Designing a nanobody against phosphopentomutase

The target is phosphopentomutase from the Terrabacteria group: MEYVALLRGINVGGTNKVVMSELREQVAAAGFGRVRTYINSGNLLFEAEASREDVAQRVEDLLASRYDFPIRVALLTAQDYLEELHNLPDWWHGDVARRDALFYTRGLDRDHVRQRIEAMELGDEAVYFGEHAVFWGKFHEKEFLKTAYHKRLLREDFYREVTIRSGSTVEKIAAMLARE

We start from this nanobody, numbered sequentially along its chain: QVQLVESGGGSVQAGGSLRLSCAASGYTSSIYAMGWFRQAPGKEREGVAALITSSGSTYYADSVKGRFTVSLDNAKNTVYLQMNSLKPEDTALYYCAAEGNSDSDAGSDDIFAYWGQGTQVTVSA

Predicted starting complex, target first:
């Protein structure tokens, strides 16, 4: 079964360095198959024959054994990832200045995240709550810094427990999975 | 892998002007937007002005529109904040911040991945 692991807390501001070639070697040495990465934000693709929960635990244990800083992980099966994108609302594919996905890391209370975001006063933006991520569109460049996305998220308790990917990164990962 | 260094803060009388600078170094091709935030004592941090580095599009908070101008020198990777007609309520610690391009090697992990240390602006009545 193919999995996608999205890492949080690596290669930020010149700290928490993780070299992608070394990461691929470590993951392969741990018994995962067909290991691939995309860019330094830590988008890891691999095969495993274990359940999602067992894989998540093994990936987190591997990372904790190799790095001396916390790395949170959002783990999805390839099927769940592709289904998530298939179900996105029409505005995600429309004329939107910036699109971002906030993937839930393991153990995060997703209902809490939804409740906090639903309480925000949204500006020129839209939110869609997926099963594995919150999808956020900011429609116009000139309104960008007025959005709740930019004004509110930094202060939320869950901010450090989601990992953010741009819409183009999200689509690139989908293309890599479909190449199978 | 991006560092931001602010300069230009100080004390000025109401009605005066200051120019803040924020020099970016390191992997600067990863920067999507640069901007200025401020925080007065006992208040929440607020956005002041920003620009999108590729297009030059700008944004200003209503409280500073017409008085403050943000600009970019691409050759120096430096963003400026020209502050004119300063008021006592503009007194704050001013931060430069940068939003990464999530298609680059820089941290798509945070909204504003890079912050400066802040520079104090004090406007006396």
């Amino acid at each position: 079964m193919e999995y996608v692991a999205l890492l949080r807390g690596i290669n930020v501001g010149g700290t928490n360095k993780v070299v992608m070639s070394e990461l691929r070697e470590q993951v392969a040495a741990a018994g995962f198959g067909r290991v691939r990465t995309y860019i330094n934000s830590g988008n890891l693709l691999f095969e495993a024959e274990a359940s999602r929960e067992d894989v998540a635990q093994r990936v987190e244990d591997l990372l904790a054994s190799r790095y001396d800083f916390p790395i949170r992980v959002a783990l999805l099966t390839a099927q769940d990832y592709l289904e998530e994108l298939h179900n996105l609302p029409d505005w995600w594919h429309g004329d939107v200045a910036r699109r971002d996905a906030l993937f839930y890391t393991r153990g995060l209370d997703r209902d809490h995240v939804r409740q906090r975001i639903e309480a925000m006063e949204l500006g020129d933006e839209a939110v869609y709550f997926g099963e594995h991520a919150v999808f956020w569109g900011k429609f116009h460049e000139k309104e960008f810094l007025k959005t709740a996305y930019h004004k509110r998220l930094l202060r939320e308790d869950f901010y450090r427990e989601v990992t953010i990917r741009s819409g183009s990164t999200v689509e690139k990962i989908a293309a890599m999975l479909a190449r199978e | 892998q991006v560092q931001l260094v602010e300069s230009g803060g100080g004390s000025v009388q109401a009605g005066g002007s200051l120019r803040l600078s924020c020099a970016a170094s390191g992997y600067t091709s990863s920067i999507y937007a640069m901007g200025w935030f401020r925080q007065a004592p006992g208040k929440e941090r607020e956005g002041v002005a920003a620009l999108i580095t590729s297009s030059g599009s700008t944004y200003y908070a209503d409280s500073v529109k017409g008085r403050f101008t943000v600009s970019l020198d691409n050759a120096k990777n430096t963003v400026y904040l020209q502050m004119n007609s300063l008021k006592p309520e503009d007194t704050a610690l001013y931060y430069c911040a940068a939003e990464g391009n999530s298609d680059s090697d820089a941290g798509s992990d945070d909204i504003f991945a890079y912050w400066g240390q802040g520079t104090q602006v004090t406007v006396s009545a």

Every structure here is a prediction, and every effect comes from comparing computed interfaces, with nothing measured at the bench.

We begin with Tyr32Val in CDR1, Ser55Asn in CDR2 and Asp109Ser in CDR3. So, this variant versus the starting design, our template: it is predicted to bind more weakly. In the template, Tyr32 rests against the target's Phe144, Ser55 grazes its Glu141, and Asp109 lies against its Arg8 while hydrogen bonding to Thr163 and the Gly9 backbone. Valine and serine shorten useful side chains, but the variant cannot be placed reliably, and we cannot single out a cause.

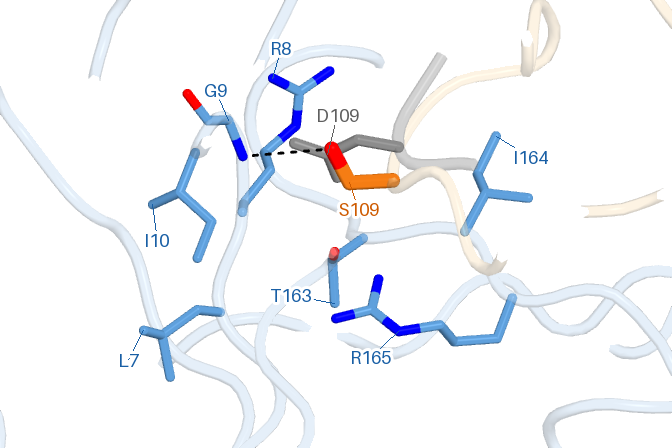
Asp109Ser near the target's Arg8, Gly9 and Thr163, with the old side chain gray, the new one orange and target residues blue. These views use one predicted model apiece and draw its polar contacts as dashes; the text follows the consensus of the predictions, so the two can differ.

A note on Glu99Ser, in CDR3: predicted binding goes down sharply. The glutamate forms a salt bridge with the target's Arg98, hydrogen bonds to His150 and touches Phe144. The variant has no dependable binding position, probably because serine lacks both the charge and the reach for this job.

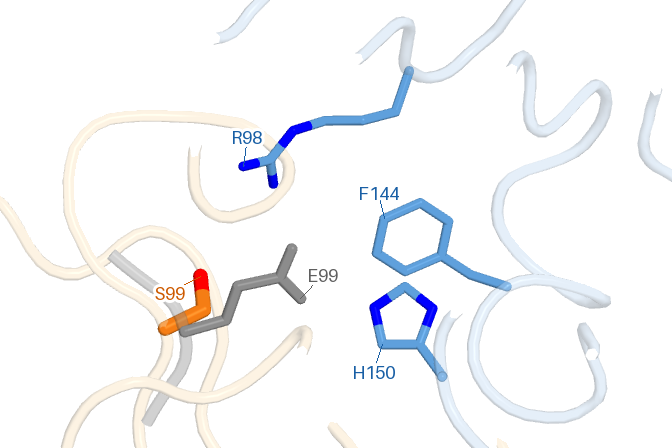
Glu99Ser laid onto the template's pose, with the target's Arg98, Phe144 and His150.

Taken on its own, Ile52Arg in CDR2 appears to disfavor binding strongly in the prediction. Isoleucine sits against the target's Glu141 and Phe144. You might expect arginine to pair with that glutamate, yet no convincing complex emerges. A long, charged side chain seems a poor substitute for a compact hydrophobic one beside the phenylalanine ring.

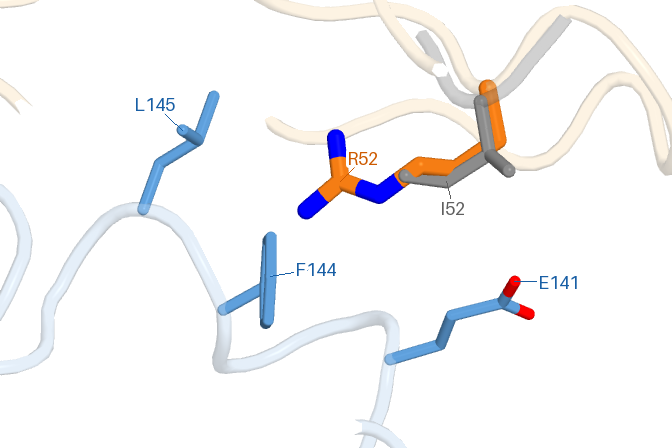
Ile52Arg laid onto the template's pose, with the target's Glu141, Phe144 and Leu145.

Now Tyr32His. Computationally, the binder carrying it compares unfavorably with the template, and its placement is uncertain. Histidine keeps a ring, but a smaller and more polar one, which may cover the target's Phe144 less well than tyrosine does.

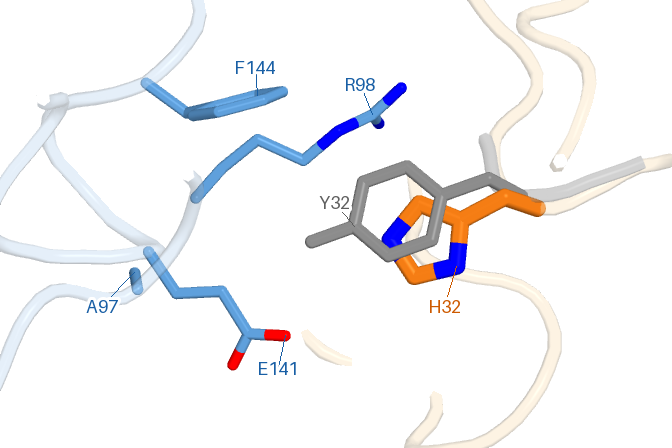
Tyr32His laid onto the template's pose, near the target's Arg98, Glu141 and Phe144.

Here we examine Asp109Gln. Predicted binding is enhanced by it. Where aspartate bonded to the target's Thr163 and Gly9, glutamine hydrogen bonds to the backbone of both Gly9 and Ile10 and leans on Ser41. Its own backbone bonds to Arg8 and to the backbone of Ile164, and the binder's Asp105 gains a hydrogen bond to the target's Asn40. A longer amide that can both donate and accept hydrogen bonds plausibly suits this exposed target backbone. This becomes the template.

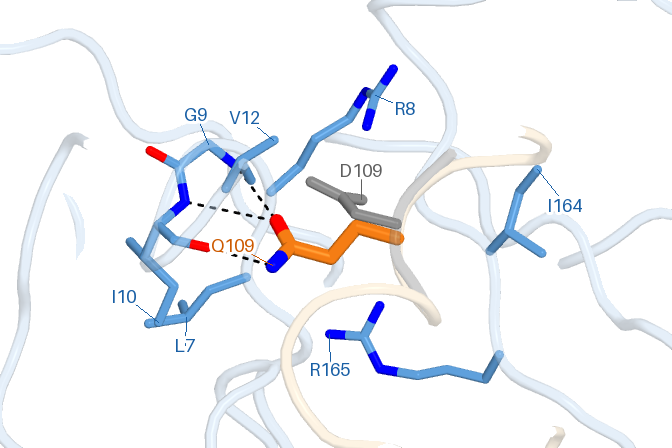
Asp109Gln among the target's Arg8, Gly9, Ile10 and Ile164.

The next step combines Tyr32Trp with Asp103Tyr and Gln109Leu in CDR3. Set against the template, the variant is expected to bind far more weakly. Leucine cannot make glutamine's side-chain hydrogen bonds, tryptophan adds bulk by the target's Phe144, and tyrosine replaces an aspartate that only brushes the target's Ile39. With no trustworthy structure, any of these could be responsible.

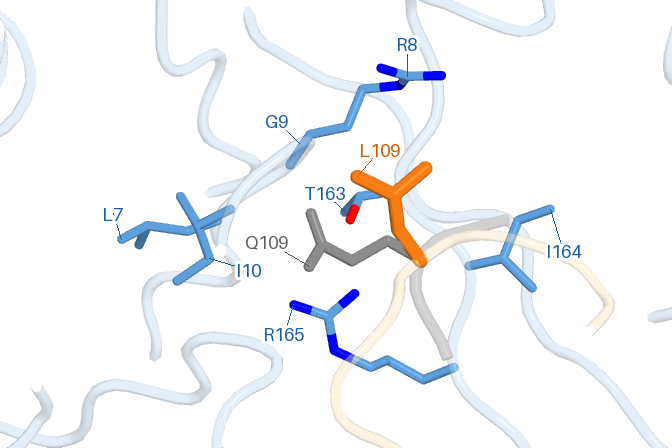
Gln109Leu near the target's Gly9, Ile10 and Ile164.

For Asp105Met, in CDR3, computed binding goes down. Aspartate nestles against the target's Asn40 and hydrogen bonds to it, whereas methionine only skims Asn40 and Ser41. The binder's Glu99 also loses touch with the target's Phe144. The likely lesson is that a hydrophobic chain has little to gain on this polar loop.

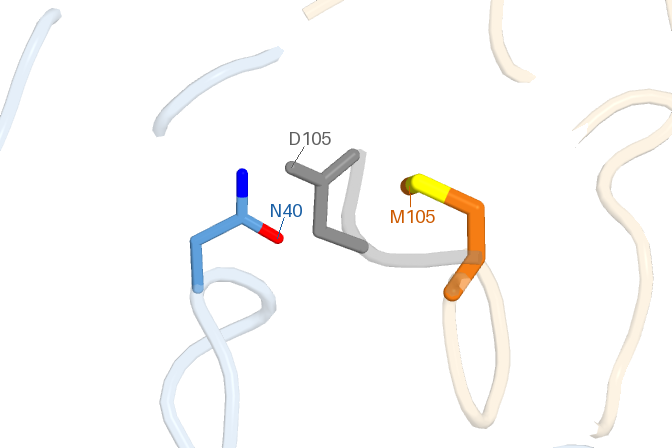
Asp105Met beside the target's Asn40.

Taken together, Ser102Pro, Ser108Tyr and Ala113Pro, all in CDR3, appear to favor binding in the prediction. Ser108 hardly engaged the target, but tyrosine hydrogen bonds to its Arg98 and Asp100 and lies along Ile164, Arg165 and Ser166. Position 102 trades a backbone bond to the target's Thr169 for one to Ser166, and the proline meets Arg98. Pro113 stays peripheral.

Elsewhere, the binder's Tyr114 settles against the target's Gly13, while Gly100 lets go of Arg98 and Asp105 of Asn40. Tyrosine may fill unused space and the prolines may stiffen the loop, but we cannot divide the credit. All three join the template.

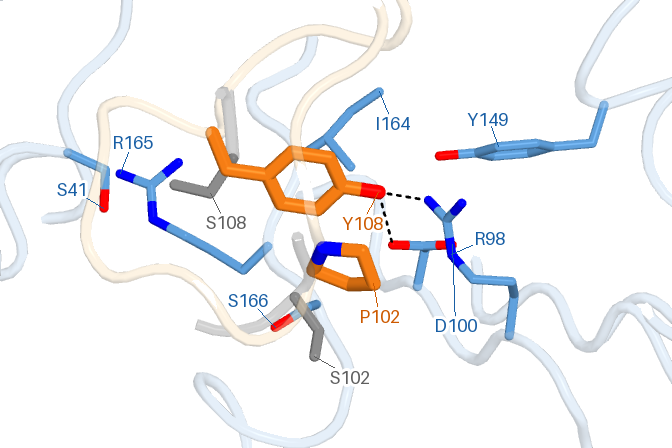
Ser108Tyr and Ser102Pro with the target's Arg98, Asp100 and Ile164 to Ser166.

With Ala106Thr, also in CDR3, the binder computationally performs about as well as the template. Alanine grazes the target's Ser41, and threonine just as lightly grazes Asn11 and Asn40. The binder's Phe112 gains contact with the target's Leu154, but the added hydroxyl finds no partner. We keep alanine.

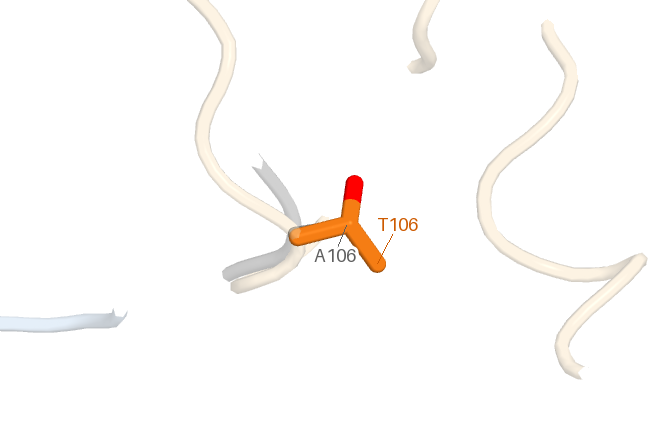
Ala106Thr, with no target residue close enough to be drawn.

Here we examine Tyr32His, Ala106Glu and Tyr108Leu together. Predicted binding is diminished. By now Tyr32 touches the target's Arg98 and Phe144 and hydrogen bonds to Glu141; histidine makes only faint contact. Leu108 still meets the target's Ile164 and bonds through its backbone to Arg165, but gives up the hydrogen bonds to Arg98 and Asp100. Glu106 adds a backbone bond with the target's Ser41, while the binder's Ser55 loses its bond to Glu141. The histidine was already unfavorable alone, so we cannot tell what the others cost.

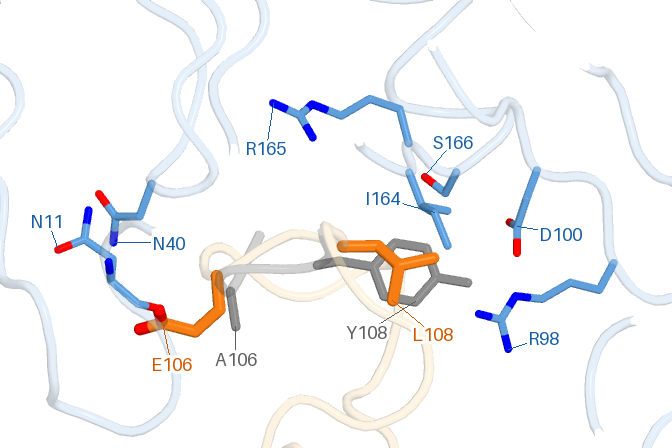
Tyr108Leu and Ala106Glu near the target's Asn40, Arg98, Asp100 and Ile164.

So, Ile52Phe, Gln109Asn and Pro113Tyr versus the template: the variant is predicted to bind much more weakly. Ile52 fits against the target's Glu141, Phe144 and Leu145, where a ring may be too bulky. Asparagine keeps the amide but may fall short of the target's Gly9 and Ile10. Tyrosine replaces a proline at the fringe of the target's Val12 and Gly13. These remain guesses, since the variant's position is unresolved.

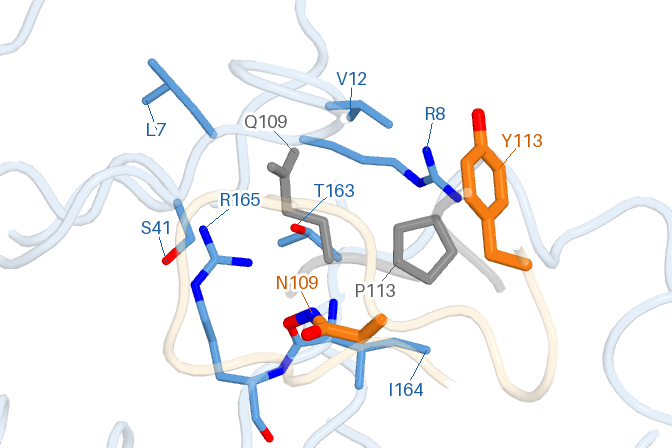
Gln109Asn and Pro113Tyr near the target's Arg8, Val12 and Ile164.

A note on Phe112Tyr, in CDR3: predicted binding goes up. The ring stays against the target's His150 and the residue now hydrogen bonds to it as well. The added hydroxyl apparently suits this polar neighbor, even though the binder's Glu99 slips from the target's Phe144, and Tyr108 from Arg165 and Ser166. We carry Tyr112 into the template.

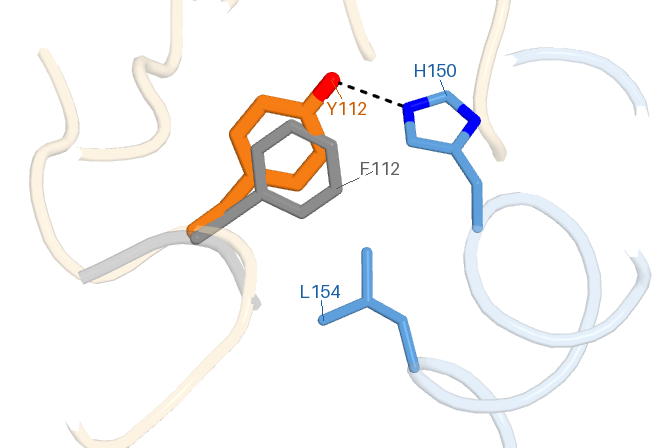
Phe112Tyr with the target's His150 and Leu154.

As a set, Ile52Val, Tyr108Ser and Gln109Thr appear in the prediction to disfavor binding heavily. Each shrinks a side chain. Valine loses the target's Phe144 and Leu145 and scarcely reaches Glu141. Tyr108, now hydrogen bonded to the target's Arg98 and Tyr149, gives way to a serine with no lasting contact. Threonine keeps the bond to Gly9 but loses Ile10, Val12 and Ile164. The binder's Ala106 also releases the target's Ile39, Asn40 and Ser41. The losses are too widespread to assign to one mutation.

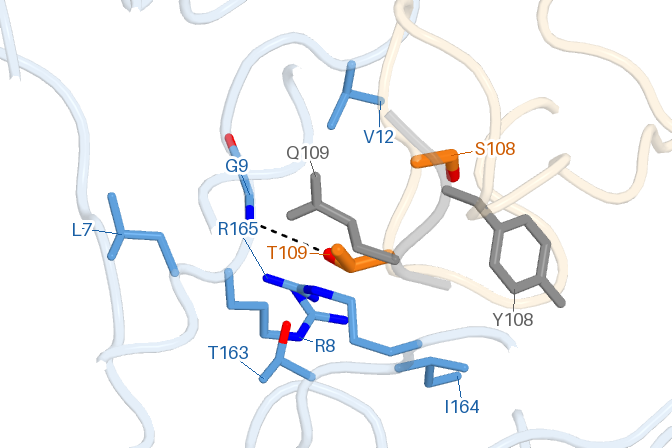
Gln109Thr and Tyr108Ser near the target's Gly9, Val12 and Ile164.

We turn to Ser55Tyr. Computationally, this binder compares unfavorably with the template. Serine only brushes the target's Glu141, while tyrosine presses against Glu141 and Lys142, and the binder's Tyr108 regains the target's Ser166. Yet over in CDR3, Ala106 loses its contact with Ile39 and its backbone bonds to Asn40 and Ser41. Perhaps extra bulk at one edge shifts the binder at another's expense.

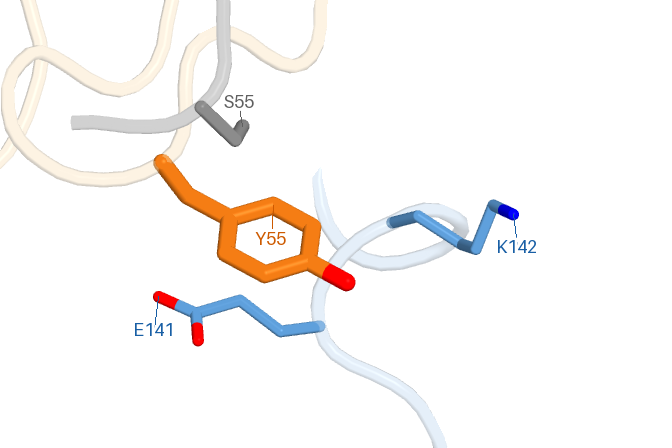
Ser55Tyr beside the target's Glu141 and Lys142.

Here the mutation is Asp110Gly, in CDR3. Modelled binding is diminished by it. Aspartate forms a salt bridge with the target's Arg8 and rests on Tyr159; glycine keeps only a trace of the Tyr159 contact. The binder's Ala106 also parts from the target's Ile39 and Asn40. The missing charge probably matters, and glycine may loosen the loop too.

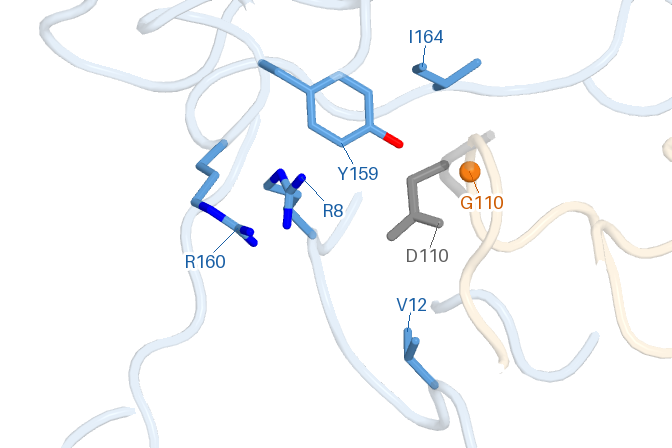
Asp110Gly near the target's Arg8 and Tyr159.

So, the Ile111Gly variant versus the template: it is expected to bind far more weakly. This CDR3 isoleucine tucks in among the target's Tyr149, Leu153 and Tyr159, and its backbone hydrogen bonds to Tyr159. Without the side chain, no reliable arrangement is found, which suggests that it serves as a hydrophobic anchor.

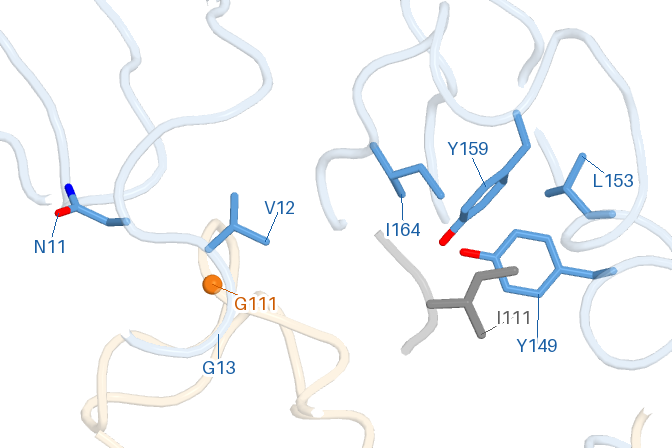
Ile111Gly laid onto the template's pose, near the target's Tyr149, Leu153 and Tyr159.

A note on Tyr59Arg in CDR2, combined with Tyr108Leu and Ile111Phe: predicted binding falls steeply. Tyr59 lies along the target's Leu145, Lys146 and Lys151, so arginine would bring positive charge toward lysines. Leucine removes the hydroxyl at 108, and phenylalanine may crowd the site that Ile111 occupies. The complex is too uncertain to separate these possibilities.

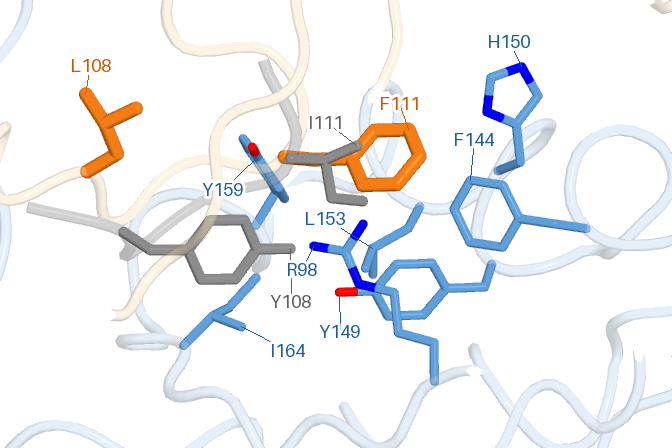
Ile111Phe and Tyr108Leu near the target's Arg98, Tyr149, Leu153 and Tyr159.

The best design overall carries Ser102Pro, Ser108Tyr, Asp109Gln, Phe112Tyr and Ala113Pro. It has a confidently modelled interface and is predicted to bind far better than the starting nanobody. Its sequence is: QVQLVESGGGSVQAGGSLRLSCAASGYTSSIYAMGWFRQAPGKEREGVAALITSSGSTYYADSVKGRFTVSLDNAKNTVYLQMNSLKPEDTALYYCAAEGNPDSDAGYQDIYPYWGQGTQVTVSA

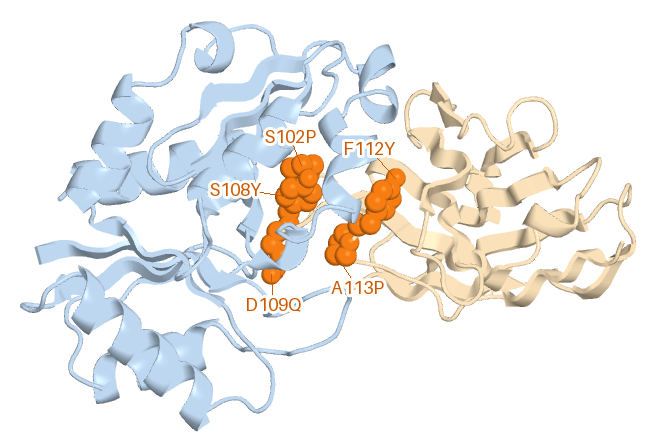
The final complex, with the target pale blue, the binder pale orange and side chains that differ from the start as orange spheres.

What, then, does this target want? The predictions favor an interface carried largely by CDR3, with acidic side chains at binder positions 99 and 110 facing the target's Arg98 and Arg8, and hydrophobic Ile111 set among its Tyr149, Leu153 and Tyr159. They favor glutamine at 109 to reach the backbone of the target's Gly9 and Ile10, and tyrosine at 112 to bond with its His150. Tyr108, which bonds to the target's Arg98 and Tyr149, and the prolines at 102 and 113 are supported as a group.

Outside CDR3, the predictions favor Tyr32 and compact, hydrophobic Ile52 against the target's helix around Phe144 and Leu145. Ala50, Tyr59 and the framework's Phe37 add nearby contacts, though none is tested alone. The predictions argue against stripping the side chains at binder positions 99, 110 or 111, and against histidine at 32, arginine at 52, methionine at 105 or a bulky ring at 55. Added contact seems to help only when its chemistry suits the target and the main anchors stay in place.